Mutating a minibinder against a Rhodococcus anti-sigma factor

The target is a putative anti-sigma regulatory factor, a serine/threonine protein kinase from Rhodococcus sp. AW25M09.

Target sequence: MTHPPSLQRWSHTAQAESNVATTIRRRLHSWVLELGVDRSLVDDIVLGVYEALANVVEHAYSSAPETGTMTITVTYEHETLTVTISDTGTWRPPTPTTGRSHGLQLAAAVADDLSVDHRPGLGTVVTAVWSRPLAAAGRT

Starting binder sequence: MIRFLRPRIVEIGDRLLLVVPFIDADGRLHVFRFDATPYRPQLLRRFRRVGVRGRVRFYEARRR

Predicted starting complex, target first:
């Protein structure tokens, strides 16, 4: 029987590449299952975070001579799951074009809250929040 | 800081249009729209129907 932690956090920094985003997705999926996240939210969390990681991979360093890094931090505290994804690249605001530039919109739709803080020269932090994500201990 | 506001869905037949308003760092409102039909089952769990007109259904994100 898995007990929910009162505080749990992990962080990972790696090159902003598709295979890294996929590896992080698998780790996150296992981690939220072990944490005891409500099964109705597991796919939402994994989808939202993966789309935010894919956004960094596709856009943050697209004009740079080298691909930079991205950092994910996952925190469960006070019945709130908070995920931050940061980079030191450029930011392209969402556009109303048809195509594949829909990752942060999906993240916004499946998270309880989503925000982006971009500071020129310093990079971008995306924050996604899910409130009370753990499965209830039973129904009465 | 860019903040995403309450998403909405417009469902037309078997098509699902996700409508995502956001406020940019300058405080200006923008609205993203895209066809999210492949994500229909996952998205509709998070949304409540708020209107129907003919074949068109309107949804807002649930408050938890």
């Amino acid at each position: 029987m898995t007990h929910p932690p009162s505080l749990q956090r992990w962080s990972h920094t790696a090159q902003a590449e598709s295979n890294v985003a996929t590896t992080i997705r698998r780790r996150l999926h296992s981690w939220v299952l072990e944490l005891g996240v409500d099964r109705s939210l597991v796919d939402d969390i994994v989808l939202g975070v993966y789309e935010a990681l894919a956004n960094v991979v596709e856009h943050a360093y697209s004009s740079a001579p080298e691909t930079g890094t991205m950092t994910i931090t996952v925190t469960y505290e006070h019945e709130t799951l908070t995920v931050t994804i940061s980079d030191t690249g450029t930011w392209r605001p969402p556009t109303p074009t048809t195509g594949r530039s829909h990752g942060l919109q999906l993240a916004a739709a499946v998270a309880d809250d989503l925000s982006v803080d971009h500071r020129p020269g310093l990079g971008t932090v995306v924050t996604a929040v899910w409130s009370r994500p753990l499965a209830a201990a039973g129904r009465t | 800081m860019i903040r995403f506001l309450r998403p909405r869905i417009v469902e037309i037949g078997d098509r699902l249009l996700l409508v995502v308003p956001f406020i940019d760092a300058d405080g200006r409102l923008h609205v993203f729209r895209f066809d999210a039909t492949p994500y229909r089952p996952q998205l509709l769990r998070r949304f409540r129907r708020v209107g129907v007109r003919g074949r068109v259904r309107f949804y807002e994100a649930r408050r938890r």

All structures and effects here are computed rather than measured, with each outcome drawn from a comparison of predicted interfaces.

In the predictions, Tyr39Val appears to compromise binding relative to the template, meaning the best design so far, which here is the starting binder. Tyr39 sits in a binder loop and rests against Leu47 and Leu106, both on target helices. Valine is also hydrophobic, but it is probably too short to span these leucines. The variant has no reliable modelled position on the target, so its contacts cannot be checked, and the template keeps its tyrosine.

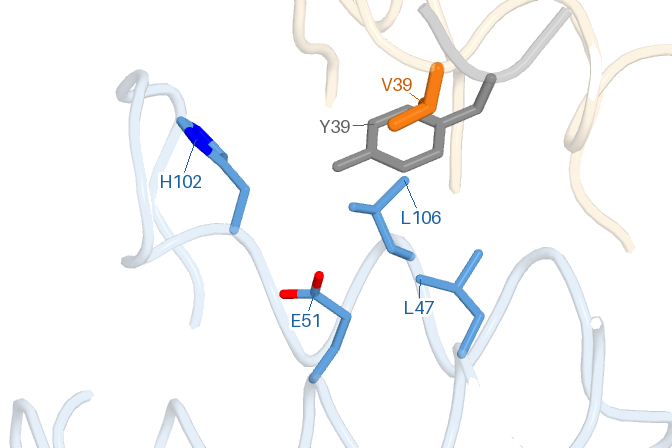
Tyr39Val beside target Leu47, Glu51, His102 and Leu106, with the old side chain in gray, the new one in orange and the target's residues in blue. Each close-up shows one of several predicted models, with close polar atoms joined by dashes; some don't hold up in repeat predictions, and the text doesn't count them.

The Phe4His+Phe47Ile variant's affinity is estimated to be far lower than the template's. Phe4, on the binder's first strand, packs against target Ala108 and Leu114, and its backbone hydrogen-bonds to that of Leu114. The binder's Phe47, on its fifth strand, only grazes target Ala109. A smaller, more polar histidine could be a poor match for the nonpolar patch under position 4, but the variant does not dock convincingly and the two mutations cannot be judged separately. Both are dropped.

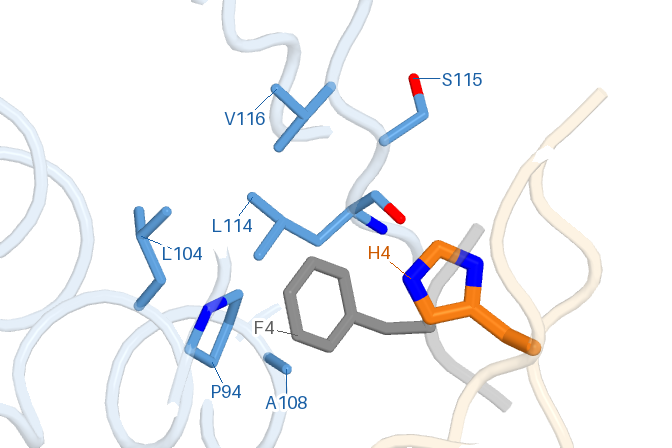
Phe4His, with the variant laid onto the earlier design's pose, near target Pro94, Ala108, Leu114 and Val116.

For this binder, Asp26Arg is predicted to be about neutral. Position 26 lies in a binder loop and makes no lasting contact with the target as either residue, which is probably why even a charge reversal matters so little. At the binder's tail, Arg63 comes to lie against target Asp112, while Arg64 loses its hydrogen bond to the backbone of target Arg132. The template stays as it is.

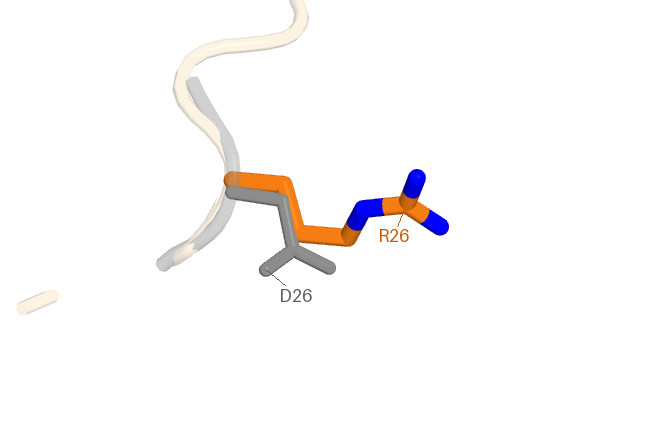
Asp26Arg, with no target residue close enough to be drawn.

Phe32Tyr may leave the binder about as potent as the template, going by the modelling. Phe32, on the binder's fourth strand, lies against Pro94, Thr95 and Pro96 of a target loop and against Gln105 of a target helix. Tyrosine keeps all of this and adds a hydrogen bond to the Thr95 backbone, while the binder's Phe4 picks up Pro94. A new hydrogen bond often earns little, since both partners must give up water to form it, and that may be the case here. The mutation is not kept.

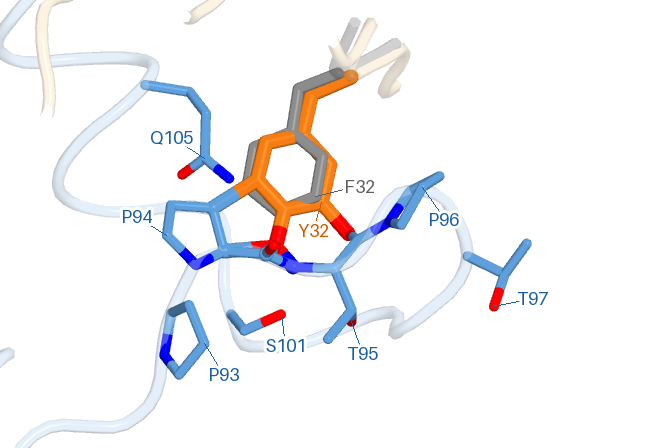
Phe32Tyr beside the target stretch from Pro93 to Thr97, along with Ser101 and Gln105.

Leu43Ile appears to weaken binding in the model. Leu43 is on the binder's helix and makes only glancing contact with target Ala109 and Val110, and the variant yields no trustworthy placement, so the contacts say little about the loss. Isoleucine branches closer to the backbone and is less at home in a helix, which might disturb the neighboring binder residues Gln42, Arg45 and Arg46, all of which bond to the target. Leucine stays.

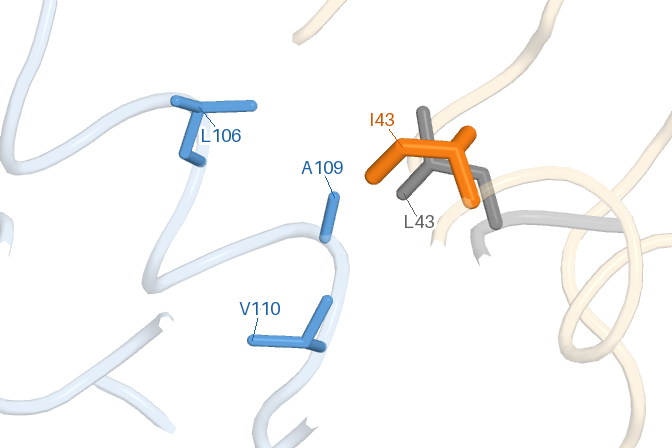
Leu43Ile near target Leu106, Ala109 and Val110.

The Tyr39Glu variant's affinity is estimated to be lower than that of the template. Glutamate still touches target Leu106 but loses Leu47, and it puts a negative charge on a hydrophobic patch near the target's own Glu51. With a small nonpolar residue and a longer charged one both faring worse, the likely lesson is that this binder loop needs a large, mostly nonpolar side chain to cover both leucines. Tyr39 is retained.

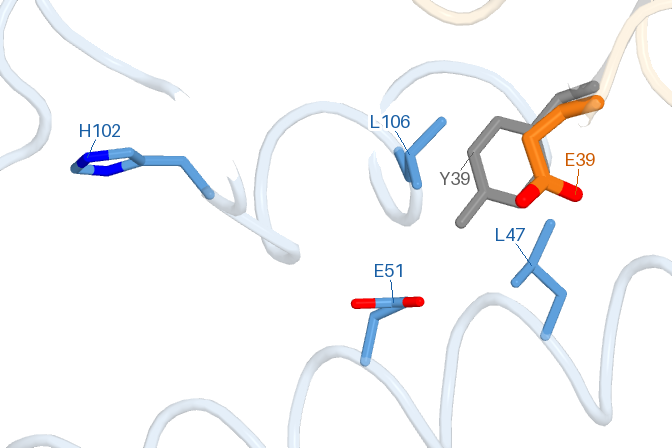
Tyr39Glu with target Leu47, Glu51, His102 and Leu106.

Pro7Asn is predicted to hinder binding. Pro7, in the loop after the binder's first strand, sits against target Ala109. Asparagine keeps that contact and adds a hydrogen bond to the backbone of target Ala108. However, the backbone hydrogen bond between binder Phe4 and target Leu114 disappears, as does the bond from binder Arg64 to the backbone of target Arg132. Proline's rigid ring may help hold the preceding strand in place against the target, and it remains in the template.

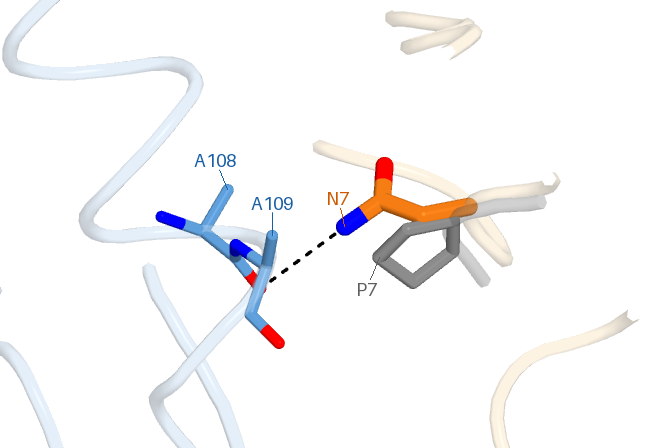
Pro7Asn next to target Ala108 and Ala109.

Phe34Met may make the binder more potent than the template, according to the predictions. Phe34, on the binder's fourth strand, packs against His102 and Leu106 of a target helix. Methionine holds on to both and also reaches Gln105, plausibly because a flexible chain follows the helix surface more closely than a flat ring can. The gain comes even though binder Arg64 loses its salt bridge to target Asp112 and its hydrogen bonds to the backbone of Ser131 and Arg132, suggesting that those tail contacts are dispensable. This variant becomes the template.

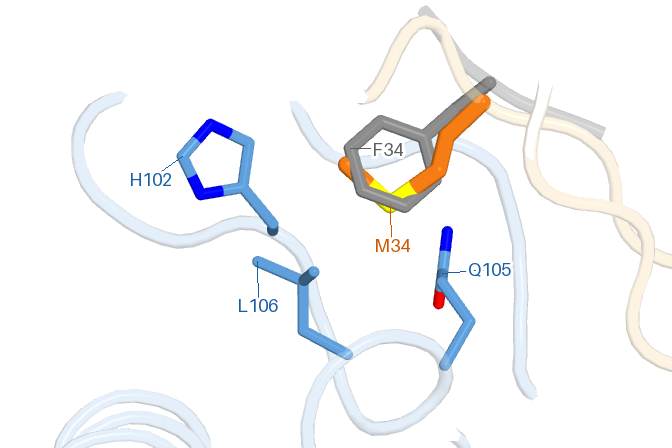
Phe34Met against target His102, Gln105 and Leu106.

Ile2Thr+Val31Ile appears to reduce binding in the modelled complex. Ile2, on the binder's first strand, packs against target Trp91 and Val116 and makes a backbone hydrogen bond with Val116. The smaller threonine keeps the hydrogen bond but gives up the packing. Position 31, on the binder's fourth strand, has no stable target contact before or after, although its neighbor Phe32 loses touch with target Pro94. Either mutation could be responsible, and neither is carried forward.

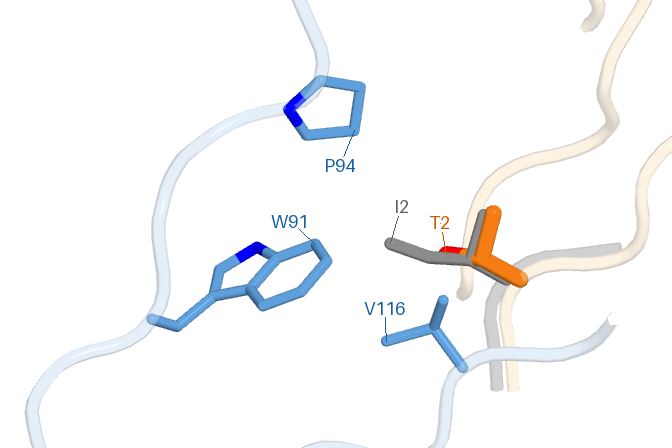
Ile2Thr near target Trp91, Pro94 and Val116.

The Ile2Leu variant's affinity is estimated to fall below the template's. Leucine packs against target Trp91 and Val116 and keeps the backbone hydrogen bond, just as isoleucine does, so the contacts do not explain the result. Hydrophobic contact with these residues is evidently no guarantee of a good prediction, and the template is unchanged.

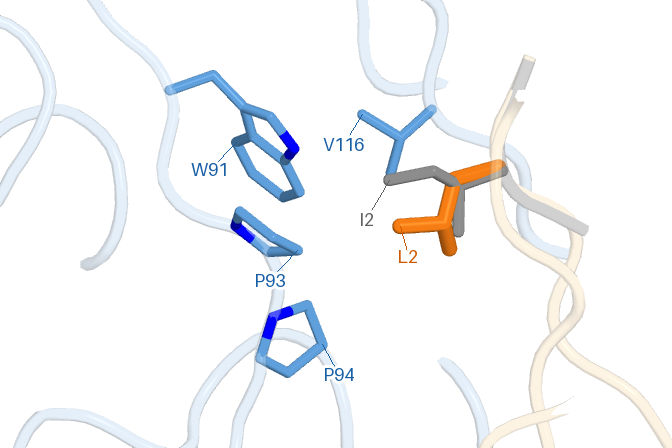
Ile2Leu with target Trp91, Pro93, Pro94 and Val116.

For this binder, Ile2Thr+Arg63His is expected to hinder binding. This time threonine keeps both the packing and the backbone hydrogen bond with target Val116, losing only Trp91. Position 63, in the binder's tail, has no persistent contact as arginine or histidine. Elsewhere, binder Leu43 and Phe47 settle against target Leu106 and Ala109 respectively, and binder Arg64 regains its salt bridge to target Asp112. These mixed changes give no clear cause for the decline, and the pair is set aside.

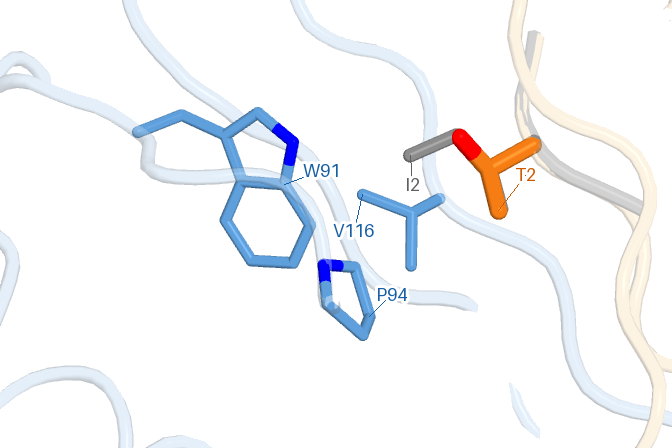
Ile2Thr beside target Trp91, Pro94 and Val116.

Ile2Ser+Pro7Asp may render the binder far less potent than the template, with the prediction finding no dependable way to seat it. Serine removes most of the side chain that lay against target Trp91 and Val116, while aspartate replaces the rigid proline on target Ala109 with a more flexible, charged residue. The loss is consistent with the earlier cost of replacing Pro7, but it cannot be assigned to one mutation. Both are discarded.

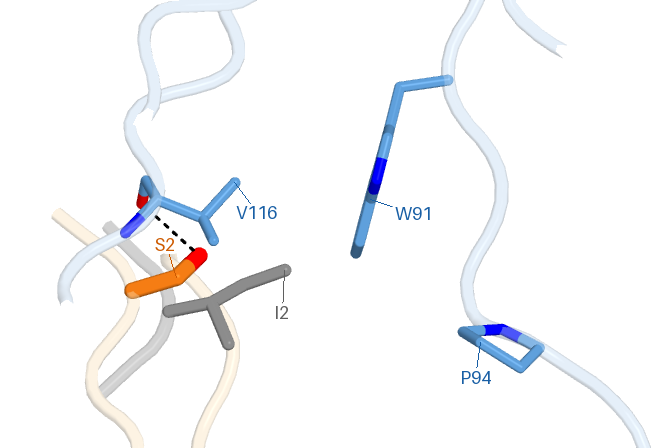
Ile2Ser near target Trp91, Pro94 and Val116.

In the predictions, Phe4Tyr+Phe32Ala appears to boost binding. In the template, Phe4 rests on target Ala108 and Leu114 but no longer makes its backbone hydrogen bond to Leu114. Tyr4 keeps the packing, restores that bond and also reaches target Pro94. Meanwhile, binder position 32 gives up target Pro94 and Thr95, and the small alanine sits against Gln105 instead. Removing one ring may let the other settle closer to the target's loop, though the credit belongs to the pair. Both mutations enter the template.

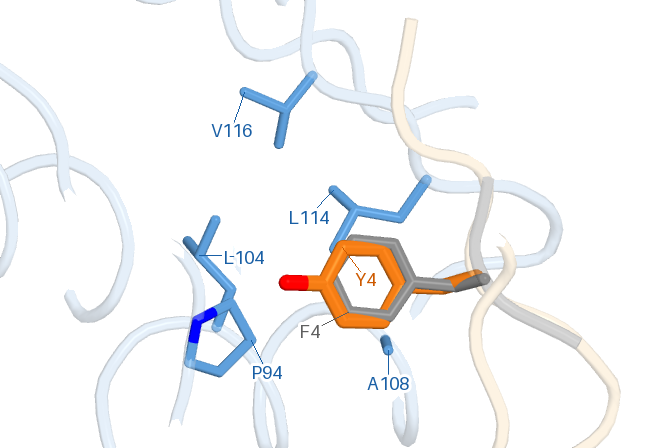
Phe4Tyr among target Pro94, Leu104, Ala108, Leu114 and Val116.

The Tyr4Phe+Met34Phe variant's affinity is estimated to be lower than the new template's. It restores two of the binder's original residues while keeping Ala32. Phe4 makes the same contacts as Tyr4, including target Pro94 and the backbone bond to Leu114, so those do not require the hydroxyl. Phe34 keeps target His102 and Leu106 but loses Gln105, and binder Gln42 slips off target Leu47. This fits the earlier advantage of methionine on its own, although a contribution from position 4 cannot be excluded. Tyr4 and Met34 stay.

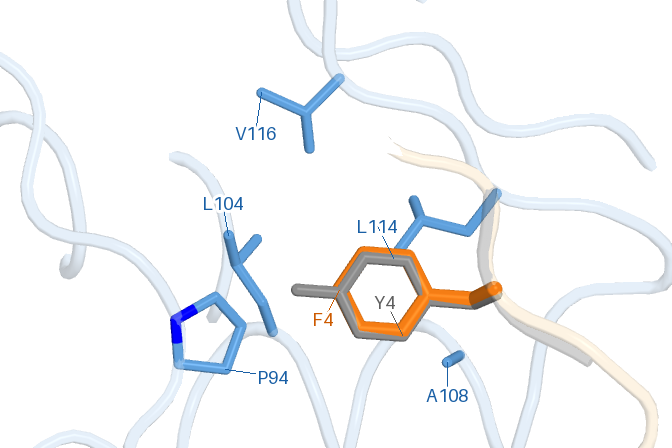
Tyr4Phe with target Pro94, Leu104, Ala108, Leu114 and Val116.

On this template, Ile2Thr alone is predicted to be roughly neutral. Threonine loses the packing against target Trp91 and keeps the backbone hydrogen bond to Val116. Binder Met1 gains contact with target Asp117, and binder Gln42 loses Leu47. The Trp91 contact therefore seems expendable here. The earlier threonine variants had both partner mutations and a different template, so either could explain their poorer showing. The mutation is not adopted.

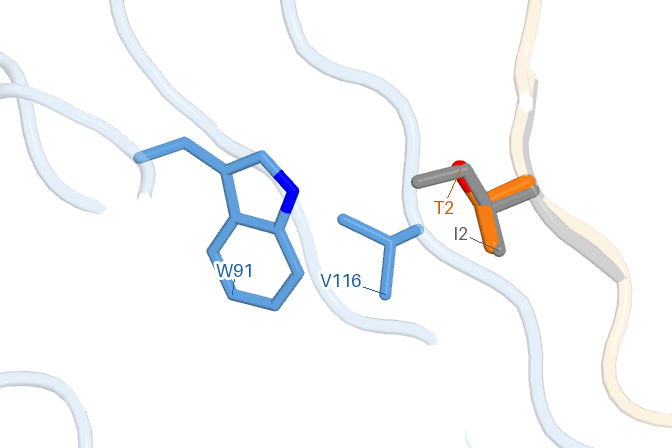
Ile2Thr next to target Trp91 and Val116.

Pro7Asp+Leu18Phe may leave the binder far less potent in the modelling, which produces no convincing complex. Leu18, on the binder's third strand, nestles against Gln105, Leu106 and Ala109 of the target helix, where a phenyl ring might be too bulky. Binder Pro7 also rests on Ala109, so both mutations alter the same small patch. Their effects cannot be separated, though every variant lacking Pro7 has fared worse than its template. Neither is kept.

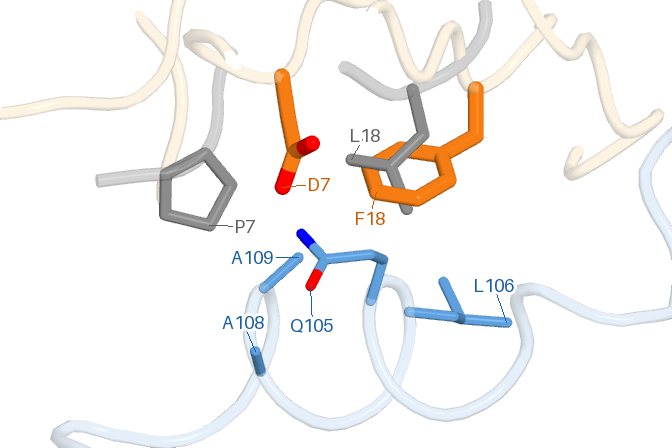
Pro7Asp and Leu18Phe around target Gln105, Leu106, Ala108 and Ala109.

Ile2Gln appears to strengthen predicted binding. Glutamine keeps the backbone hydrogen bond to target Val116 and trades packing on Trp91 for Pro93. Other binder residues shift along the same target loop: Phe22 moves from Pro94 to Thr95 and His30 gains Pro96, while Gln42 loses its contact with target Leu47. Glutamine is long, polar and free of the branching near the backbone seen in isoleucine, leucine and threonine, which may let it reach Pro93 and accommodate a better fit of the loop. This variant becomes the template.

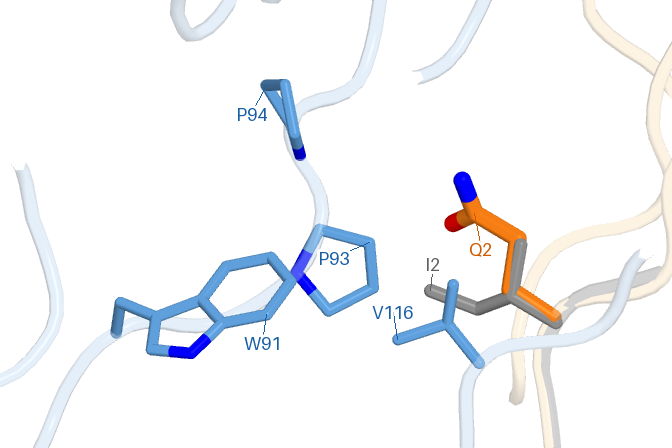
Ile2Gln with target Trp91, Pro93, Pro94 and Val116.

The best design overall carries Ile2Gln+Phe4Tyr+Phe32Ala+Phe34Met. It is predicted to bind far better than the starting binder, and its interface is modelled with confidence.

Final binder sequence: MQRYLRPRIVEIGDRLLLVVPFIDADGRLHVARMDATPYRPQLLRRFRRVGVRGRVRFYEARRR

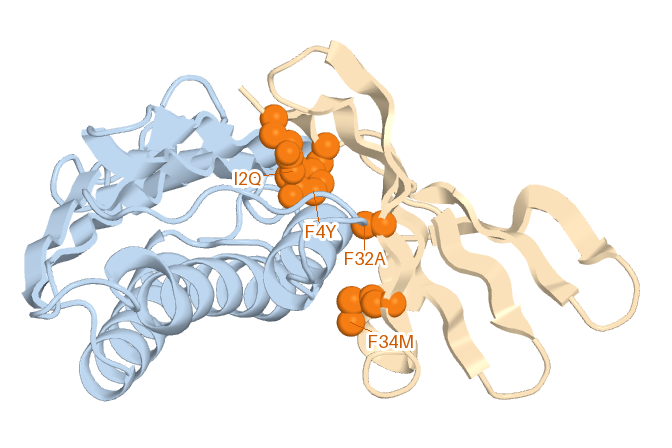
The whole final complex, with the target in pale blue, the binder in pale orange and the side chains that differ from the start as orange spheres.

Against this target, the predictions favor a binder whose first strand pairs with the target's backbone at Leu114 and Val116. They prefer glutamine at binder position 2, reaching target Pro93, and an aromatic ring at position 4 over Ala108 and Leu114, with Tyr4 succeeding in combination with a small Ala32. Along the target helix from His102 to Ala109, they favor close nonpolar packing from binder Pro7, Leu18, Val20 and a flexible Met34, with a large Tyr39 bridging target Leu47 and Leu106. Binder Phe22 and His30 cover the target loop at Thr95 and Pro96.

The target's acidic side is met by the binder's helix, where Gln42 hydrogen-bonds to Asp44, Arg45 forms a salt bridge with Asp44, and Arg46 forms salt bridges with Asp44 and Asp112. These persist from start to finish, though none was mutated to test its worth. The tail's arginine contacts come and go, with binder Arg63 pairing with target Asp112 in the final design. The predictions argue against replacing Pro7, putting a small or acidic residue at position 39, using leucine at position 2 or swapping Leu43 for isoleucine, and they give no reason to expect that an extra hydrogen bond alone will improve a design.